User: The target is the TF-B3 domain-containing protein from Salix.
Target sequence: MEVLMEKILSRTDIERRLAFPTSSRRAFSMLEGETAVYFEATDTIEKKWNFRLSRRSVITGDWLQFVREKGLKVGDKMFMWREEGATGVRYSVRAERQIFRVWVNVQ
Starting binder: SSEEEDLEILERALRLAEEHFGGVPALDRSIRQLIRAARSGRLDESDRREAARSIESIEELAAERRRQ

This is the structural model for those sequences.
Amino acid sequence: MEVLMEKILSRTDIERRLAFPTSSRRAFSMLEGETAVYFEATDTIEKKWNFRLSRRSVITGDWLQFVREKGLKVGDKMFMWREEGATGVRYSVRAERQIFRVWVNVQ
Amino acid sequence: SSEEEDLEILERALRLAEEHFGGVPALDRSIRQLIRAARSGRLDESDRREAARSIESIEELAAERRRQ
Repeated sequence: MEVLMEKILSRTDIERRLAFPTSSRRAFSMLEGETAVYFEATDTIEKKWNFRLSRRSVITGDWLQFVREKGLKVGDKMFMWREEGATGVRYSVRAERQIFRVWVNVQ
Repeated sequence: SSEEEDLEILERALRLAEEHFGGVPALDRSIRQLIRAARSGRLDESDRREAARSIESIEELAAERRRQ
């Protein structure tokens, strides 16, 4: 298991695109001439999301639809990780909100 | 009284949390700590604002879960 991102969501993350850690972006291979790579992430209710990761370390694609469907807000916490499985790498996402100072899964 | 109002709000919060997020013991413990603070006169305005915000969040999350 490798954690790719753990962050508090900003207004720009909620409104436009998810800023992704540069160190984690470098773990994705891109051919010369490619400006982005797509990967499928699975949420805690087993729904699949197709994210686009740009060379500039920005996630788009299904991101804003994910924000709307999960009702994410500024200040929520976002996790992303990957795991080696029998059929290749699997990507997972989880979002939490702080309620009475306790982080609770938003899903 | 102010104490009675605080307790009514916090006890409602505890019921909402148990109803919608049962199985999160840390959440129950956190709310019960605030209830104890209210009974001992140690609940401040920051605590009250956090409780109000947290109740709103519980209600929003419950509504989102029903839509899925």
Every structure and every effect on binding discussed here is computed; none has been measured in a laboratory. The starting binder is the first reference. In one mutant, helix 1 takes L10Y and helix 3 takes I55L. How does it compare?

Model: It is predicted to bind better, so both changes enter the reference. The contacts don't clearly say why. L10 only grazes target F100 and Y10 has no steady contact, while L55 touches F100 as lightly as I55 did. Elsewhere, binder S30 and I58 gain contact with F100, as A51 loses its hold there and S57 loses I99. The two changes can't be separated.

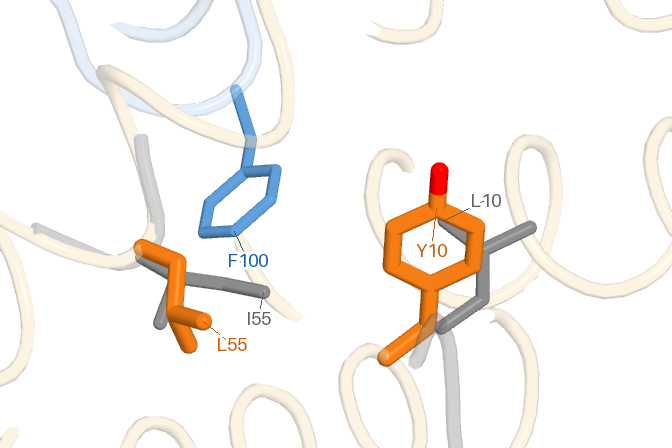
Close-up of L10Y and I55L near target F100, with the old side chains gray, the new ones orange and the target blue. Only one of the repeated predictions is pictured each time, with dashes for its possible hydrogen bonds; some don't hold up in repeat predictions, and the text doesn't count them.

User: Next, S57N and E64Y, both on helix 3. S57 lies lightly against target R97 and I99, and E64 brushes Q107. What happens?

Model: Predicted affinity decreases, and the reference keeps S57 and E64. N57 does make new contacts, a hydrogen bond to target K73 and closer packing against R97 and I99, while Y64 settles on G71. But binder I58 loses its contact with F100. Perhaps the added polar contact doesn't repay that lost nonpolar one.

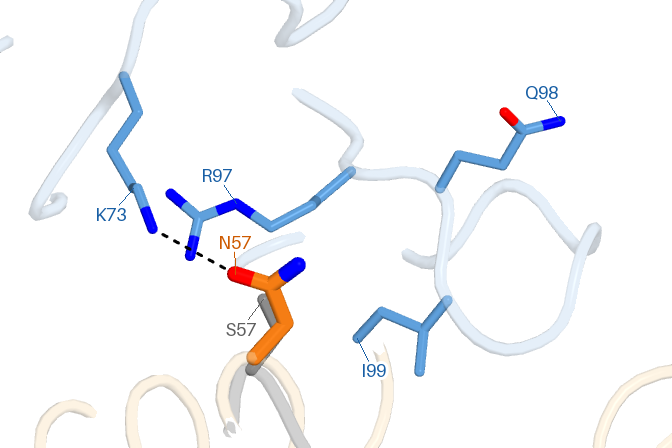
Close-up of S57N beside target K73, R97, Q98 and I99.

User: Now V24E, in the loop before helix 2, with D28A on helix 2 itself. V24 lightly touches target V102 and V104; D28 has no steady contact. What is the effect?

Model: The pair is predicted to boost binding, and both changes are carried forward. E24 rests against V104 and hydrogen-bonds to the backbone of N105, which V24's nonpolar side chain could not do. That is a likely contributor, though D28A comes along with it and A28 touches nothing. Binder L27 also gains V104, and Q68 gains packing and a backbone hydrogen bond at Q107. In exchange, S30 loses packing on F100 and R65 its hydrogen bond to the Q107 backbone.

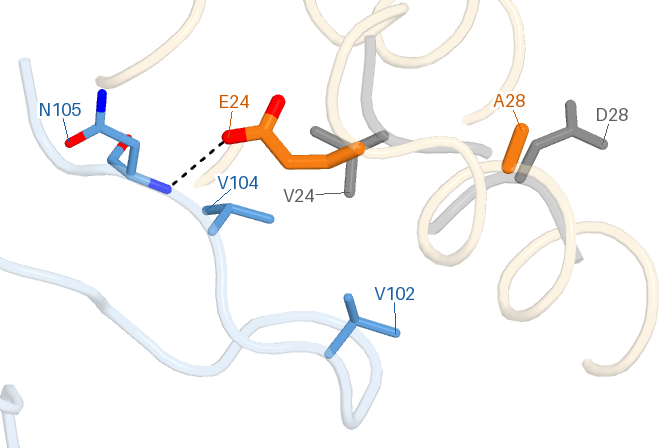
Close-up of V24E and D28A near target V102, V104 and N105.

User: On that reference, helix 3 takes S46R and I58A. S46 is free of the target, while I58 sits against I99 and F100. Better or worse?

Model: Neither: predicted affinity is about the same, and the reference stands. R46 finds no steady contact, and the small A58 only skims I99 and F100. L27 also loses V104. The bulk of I58 may therefore matter less than its contacts suggest, unless R46 hides a cost.

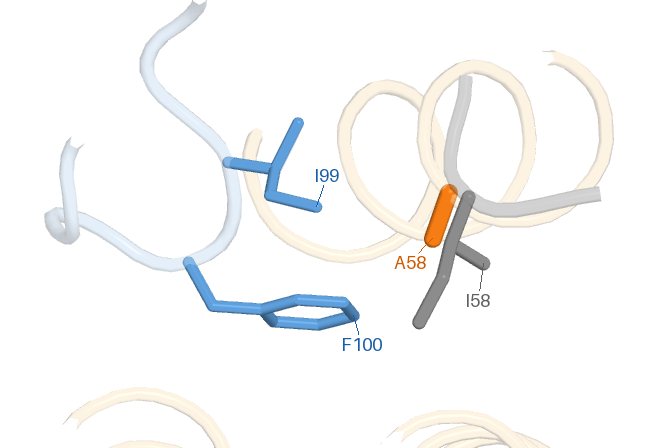
Close-up of I58A beside target I99 and F100.

User: What about S54P with E60N? S54 is in helix 3, against target I99 and F100, and its side chain hydrogen-bonds to the backbone of F100. E60, further along, lightly touches K73 and R97.

Model: Predicted affinity is far lower, and the model no longer places the binder with any confidence, so neither change is kept. Proline tends to break helices and cannot supply serine's side-chain hydrogen bond, which probably explains much of this. E60N may add to the loss.

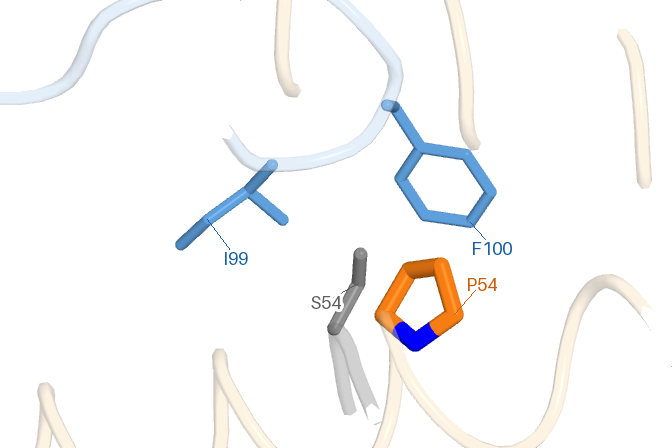
Close-up of S54P beside target I99 and F100.

User: Consider F21Y and L61A. F21, in the loop after helix 1, lies on target V104; L61, on helix 3, lies on V106.

Model: This mutant is predicted to bind much worse, and the reference retains F21 and L61. Y21 still covers V104, but A61 has no steady contact. Binder L27 also loses V102, I58 loses F100, and E50 loses its salt bridge with R101. Alanine is probably too small to replace leucine's nonpolar contact, though tyrosine's added hydroxyl could also play a part.

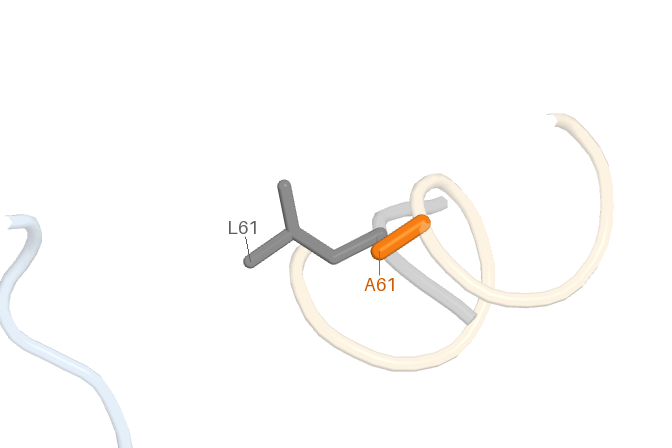
Close-up of L61A, with the old binder laid onto the new pose and no target residue close enough to be drawn.

User: E24L and L27Q come together next. E24 has the V104 contact and the N105 backbone hydrogen bond; L27, on helix 2, touches target I99, F100, V102 and V104.

Model: Binding is predicted to diminish sharply, and no reliable placement remains. Both changes are dropped. L27 meets three aliphatic residues and an aromatic one, a setting where glutamine's polar end is likely a poor match. E24L also gives up a hydrogen-bonding side chain, so the blame may be shared.

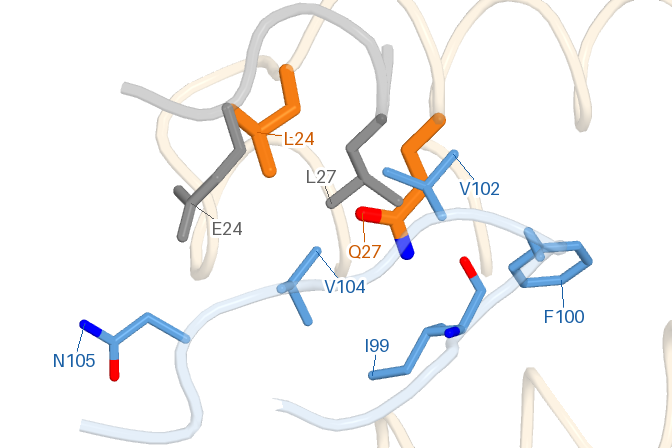
Close-up of E24L and L27Q beside target I99, F100, V102, V104 and N105.

User: Two larger side chains on helix 3: A51M and S57W. A51 grazes target F100, and S57 grazes R97 and I99. Does the added size matter?

Model: Predicted affinity is essentially unchanged, and the reference stays as it is. M51 now sits firmly on F100, W57 covers K73, R97 and I99, and L61 gains I99. The contacts don't explain why this extra coverage brings no predicted benefit.

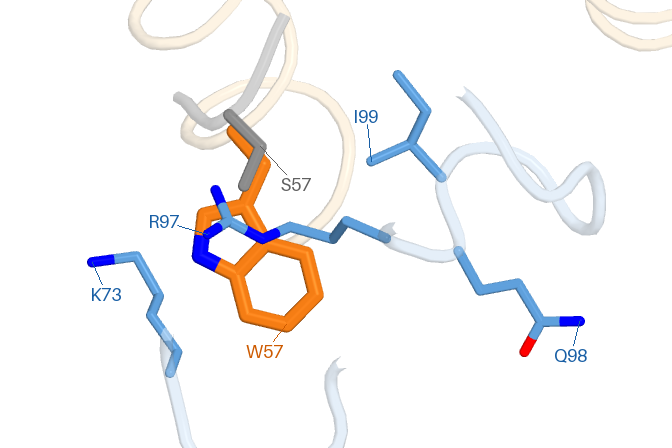
Close-up of S57W beside target K73, R97, Q98 and I99.

User: How does A26G with S54I fare? A26, on helix 2, sits against target V102.

Model: Far worse, by prediction, with no dependable pose, so A26 and S54 stay. Isoleucine cannot form S54's side-chain hydrogen bond to the F100 backbone, and glycine makes helices more flexible. Either could contribute; the pair doesn't tell them apart.

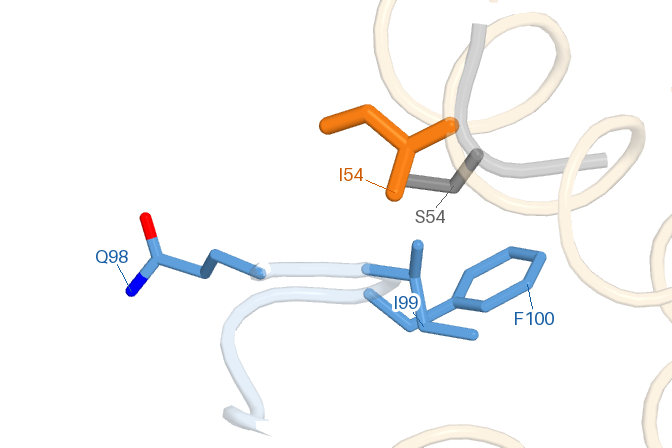
Close-up of S54I, laid onto the earlier design's pose, near target Q98, I99 and F100.

User: L34F and A51N both face target F100, from helix 2 and helix 3. What do they do?

Model: Predicted affinity holds about level, and neither change is adopted. F34 keeps F100 and adds R101, N51 presses more closely on F100, and Y10 gains F100 too. Against that, E50 loses its salt bridge with R101 and I58 loses F100. The gains and losses may simply offset each other.

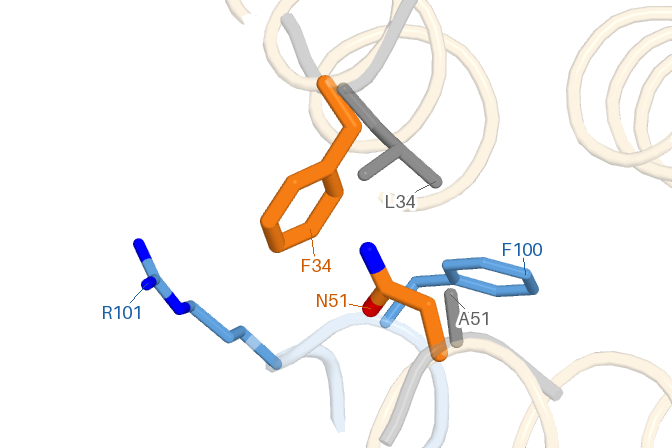
Close-up of L34F and A51N beside target F100 and R101.

User: Now E24R and D47F. D47, on helix 3, forms a salt bridge with target R101.

Model: The mutant is predicted to bind worse, so E24 and D47 remain. R24 finds new partners: a salt bridge with E96, packing on V102 and a hydrogen bond to the W103 backbone. It gives up V104 and the N105 backbone. F47 still lies on R101 but has no charge to pair with it. L27 loses V104, R65 loses its packing on Q107, and Q68 loses its hydrogen bond there. Those combined losses probably outweigh R24's gains.

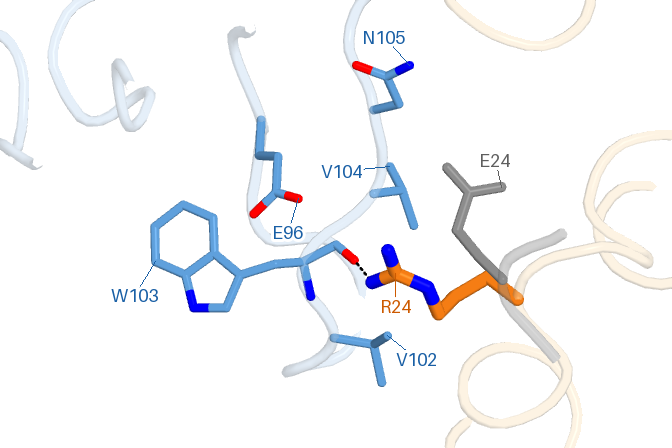
Close-up of E24R near target E96, V102, W103, V104 and N105.

User: L27Y comes with E50K. E50, on helix 3, lies against target R101 and forms a salt bridge with it.

Model: Predicted affinity drops steeply, the modelled pose can't be trusted, and the reference is unchanged. K50 would put a positive charge where a negative one pairs with R101, a likely source of repulsion. Tyrosine is also bulkier and more polar than L27, so it may fit poorly.

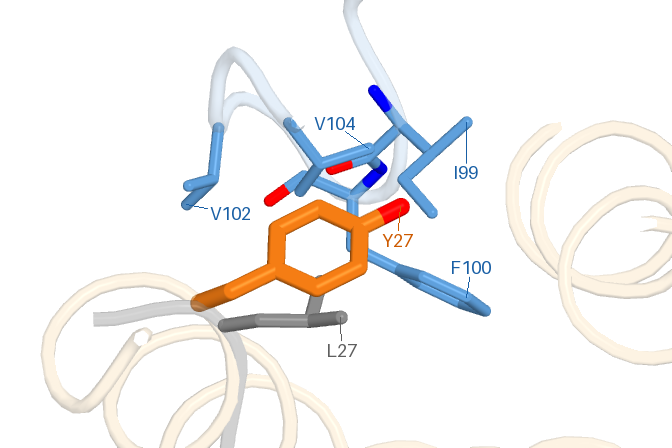
Close-up of L27Y, laid onto the earlier design's pose, beside target I99, F100, V102 and V104.

User: What if side chains are trimmed instead, with D47G and Q68A? Q68, at the chain's end, touches target I45 and Q107 and hydrogen-bonds to the Q107 backbone.

Model: It makes little difference to predicted affinity, and the reference keeps D47 and Q68. G47 loses the salt bridge with R101, and A68 merely brushes Q107. These polar contacts seem to contribute little to the prediction, at least when removed together.

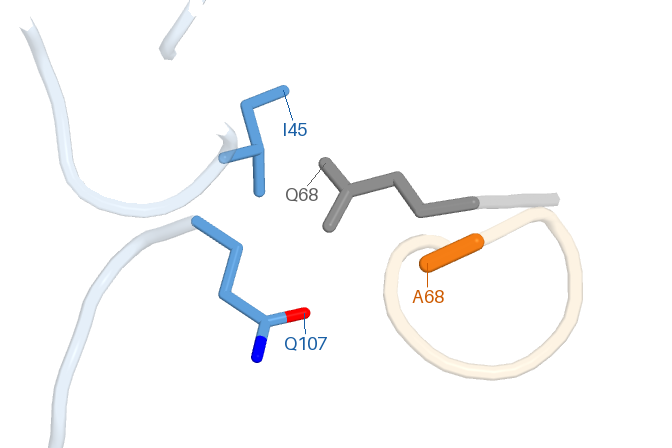
Close-up of Q68A beside target I45 and Q107.

User: On helix 2, A26L and S30R. S30 hydrogen-bonds to the backbone of target F100.

Model: Predicted affinity is lower, and both changes are left out. L26 has a looser contact with V102 than A26 did. R30 lies over F100 and V102 but loses the hydrogen bond and comes close to R101, where like charges probably repel. Y10, S46 and S57 gain contacts, while E24 loses V104 and I58 loses F100.

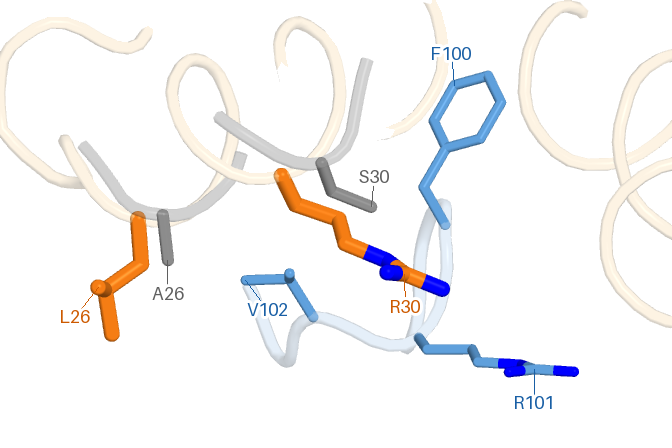
Close-up of A26L and S30R near target F100, R101 and V102.

User: E60Q and R65Q neutralize two charges on helix 3. R65 lies on target Q107 and hydrogen-bonds to the N105 backbone. The effect?

Model: A large predicted loss of affinity; E60 and R65 stay. Q60 touches K73 and R97 as lightly as before, but Q65 loses the N105 hydrogen bond and most of its contact with Q107. Glutamine is shorter than arginine, which may be why. E24 also loses its N105 hydrogen bond. E60Q removes a negative charge near two positive residues, so it can't be cleared.

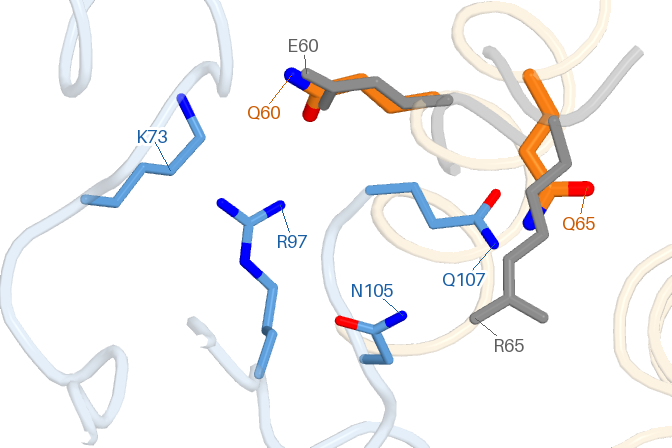
Close-up of E60Q and R65Q near target K73, R97, N105 and Q107.

User: S54N and I58H both sit against target I99 and F100. Can they stand in for the originals?

Model: Not according to the prediction, which is much worse, so the reference holds. Yet N54 keeps both contacts and the F100 backbone hydrogen bond, and H58 still covers I99 and F100. The visible losses are L27 from V104 and R65 from Q107. These contacts alone don't account for so large a drop.

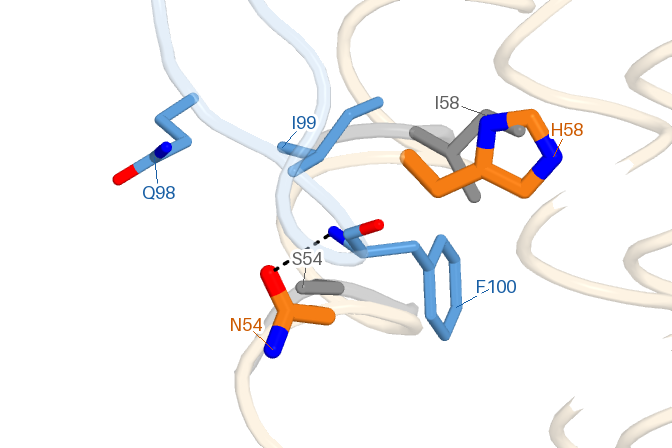
Close-up of S54N and I58H beside target Q98, I99 and F100.

User: And A26G with L27W, neighbors on helix 2?

Model: This pair is predicted to diminish binding severely, without a pose worth reading, and is not carried on. Tryptophan is nonpolar enough for L27's surroundings but much larger, so crowding is a plausible cause. A26G may contribute as well.

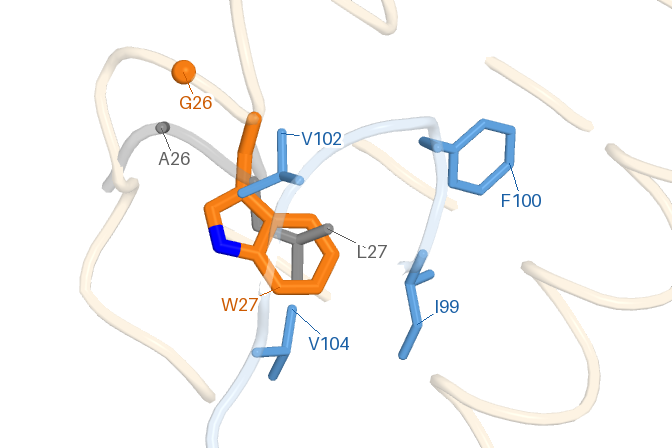
Close-up of A26G and L27W near target I99, F100, V102 and V104.

User: Then D47N and L61V, two modest changes on helix 3?

Model: Predicted affinity decreases, and D47 and L61 are retained. N47 is neutral and only skims R101, without the salt bridge. V61, shorter than leucine, shifts from V106 to I99. S57 gains I99, but L27 loses V104 and R65 loses Q107. The shorter side chain's lost reach to V106 may matter, though the pair leaves that open.

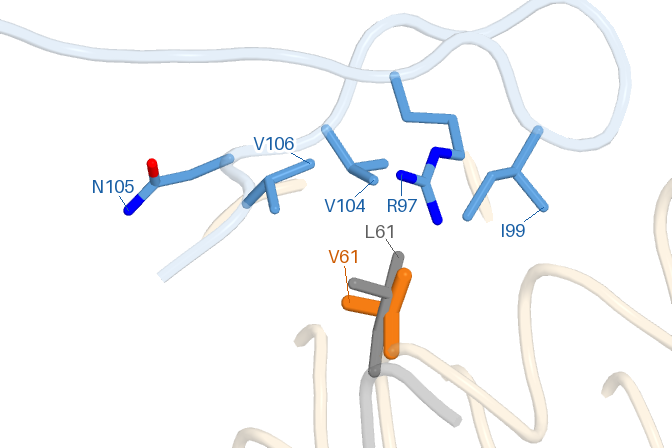
Close-up of L61V near target R97, I99, V104, N105 and V106.

User: How about A26S with S54R?

Model: It is predicted to bind far worse, again with no trustworthy pose, and the reference is kept. Arginine brings bulk and charge to a spot where small S54 fits against I99 and F100, which is probably hard to accommodate. A26S adds polarity beside V102 and may share the blame.

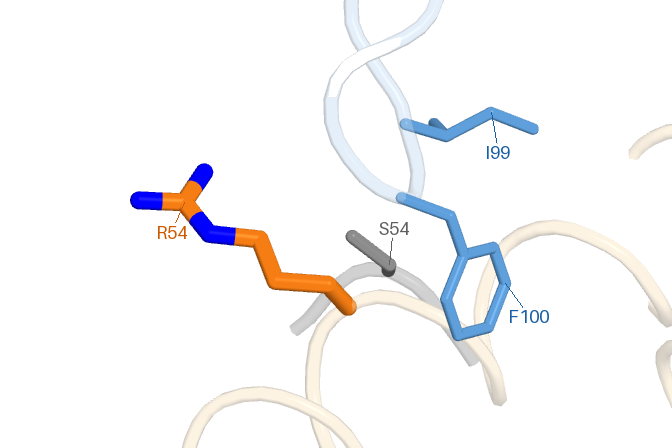
Close-up of S54R, laid onto the earlier design's pose, beside target I99 and F100.

User: Which design is best overall?

Model: The reference carrying L10Y, I55L, V24E and D28A. It is predicted to bind far better than the starting binder.
Best design: SSEEEDLEIYERALRLAEEHFGGEPALARSIRQLIRAARSGRLDESDRREAARSLESIEELAAERRRQ

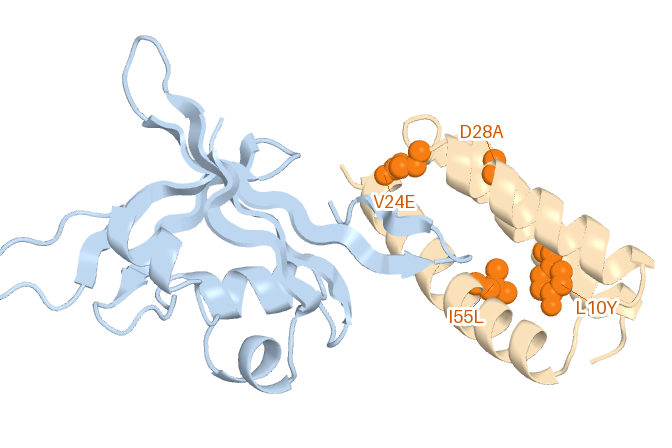
The whole complex, with the target pale blue, the binder pale orange and the side chains that differ from the start shown as orange spheres.

User: So what does this target want from a binder?

Model: The predictions favor a nonpolar surface over target I99, F100, V102 and V104, framed by well-placed polar groups. L27 is central: glutamine, tyrosine and tryptophan all come with large predicted losses, so leucine's size and nonpolar character seem to suit it. A26 is best left small but not reduced to glycine; leucine and serine fare no better there. L61 favors leucine over alanine or valine.

S54 should stay serine, small and able to hydrogen-bond to the F100 backbone. Proline, isoleucine, asparagine and arginine all accompany steep predicted losses, although asparagine keeps the contacts. E24 suits the N105 backbone better than leucine or arginine, and R65 appears worth keeping for the same strand. Near R101, a negative E50 is favored, and added positive charge is best avoided.

Other places look more forgiving: A51 accepts methionine or asparagine, L34 accepts phenylalanine, and Q68 accepts alanine. I58 tolerates alanine but not, it seems, histidine, while D47 gives mixed results. Extra contact alone is a poor guide, as S57W shows. Because all these changes were made in pairs, each lesson about a single position remains an inference.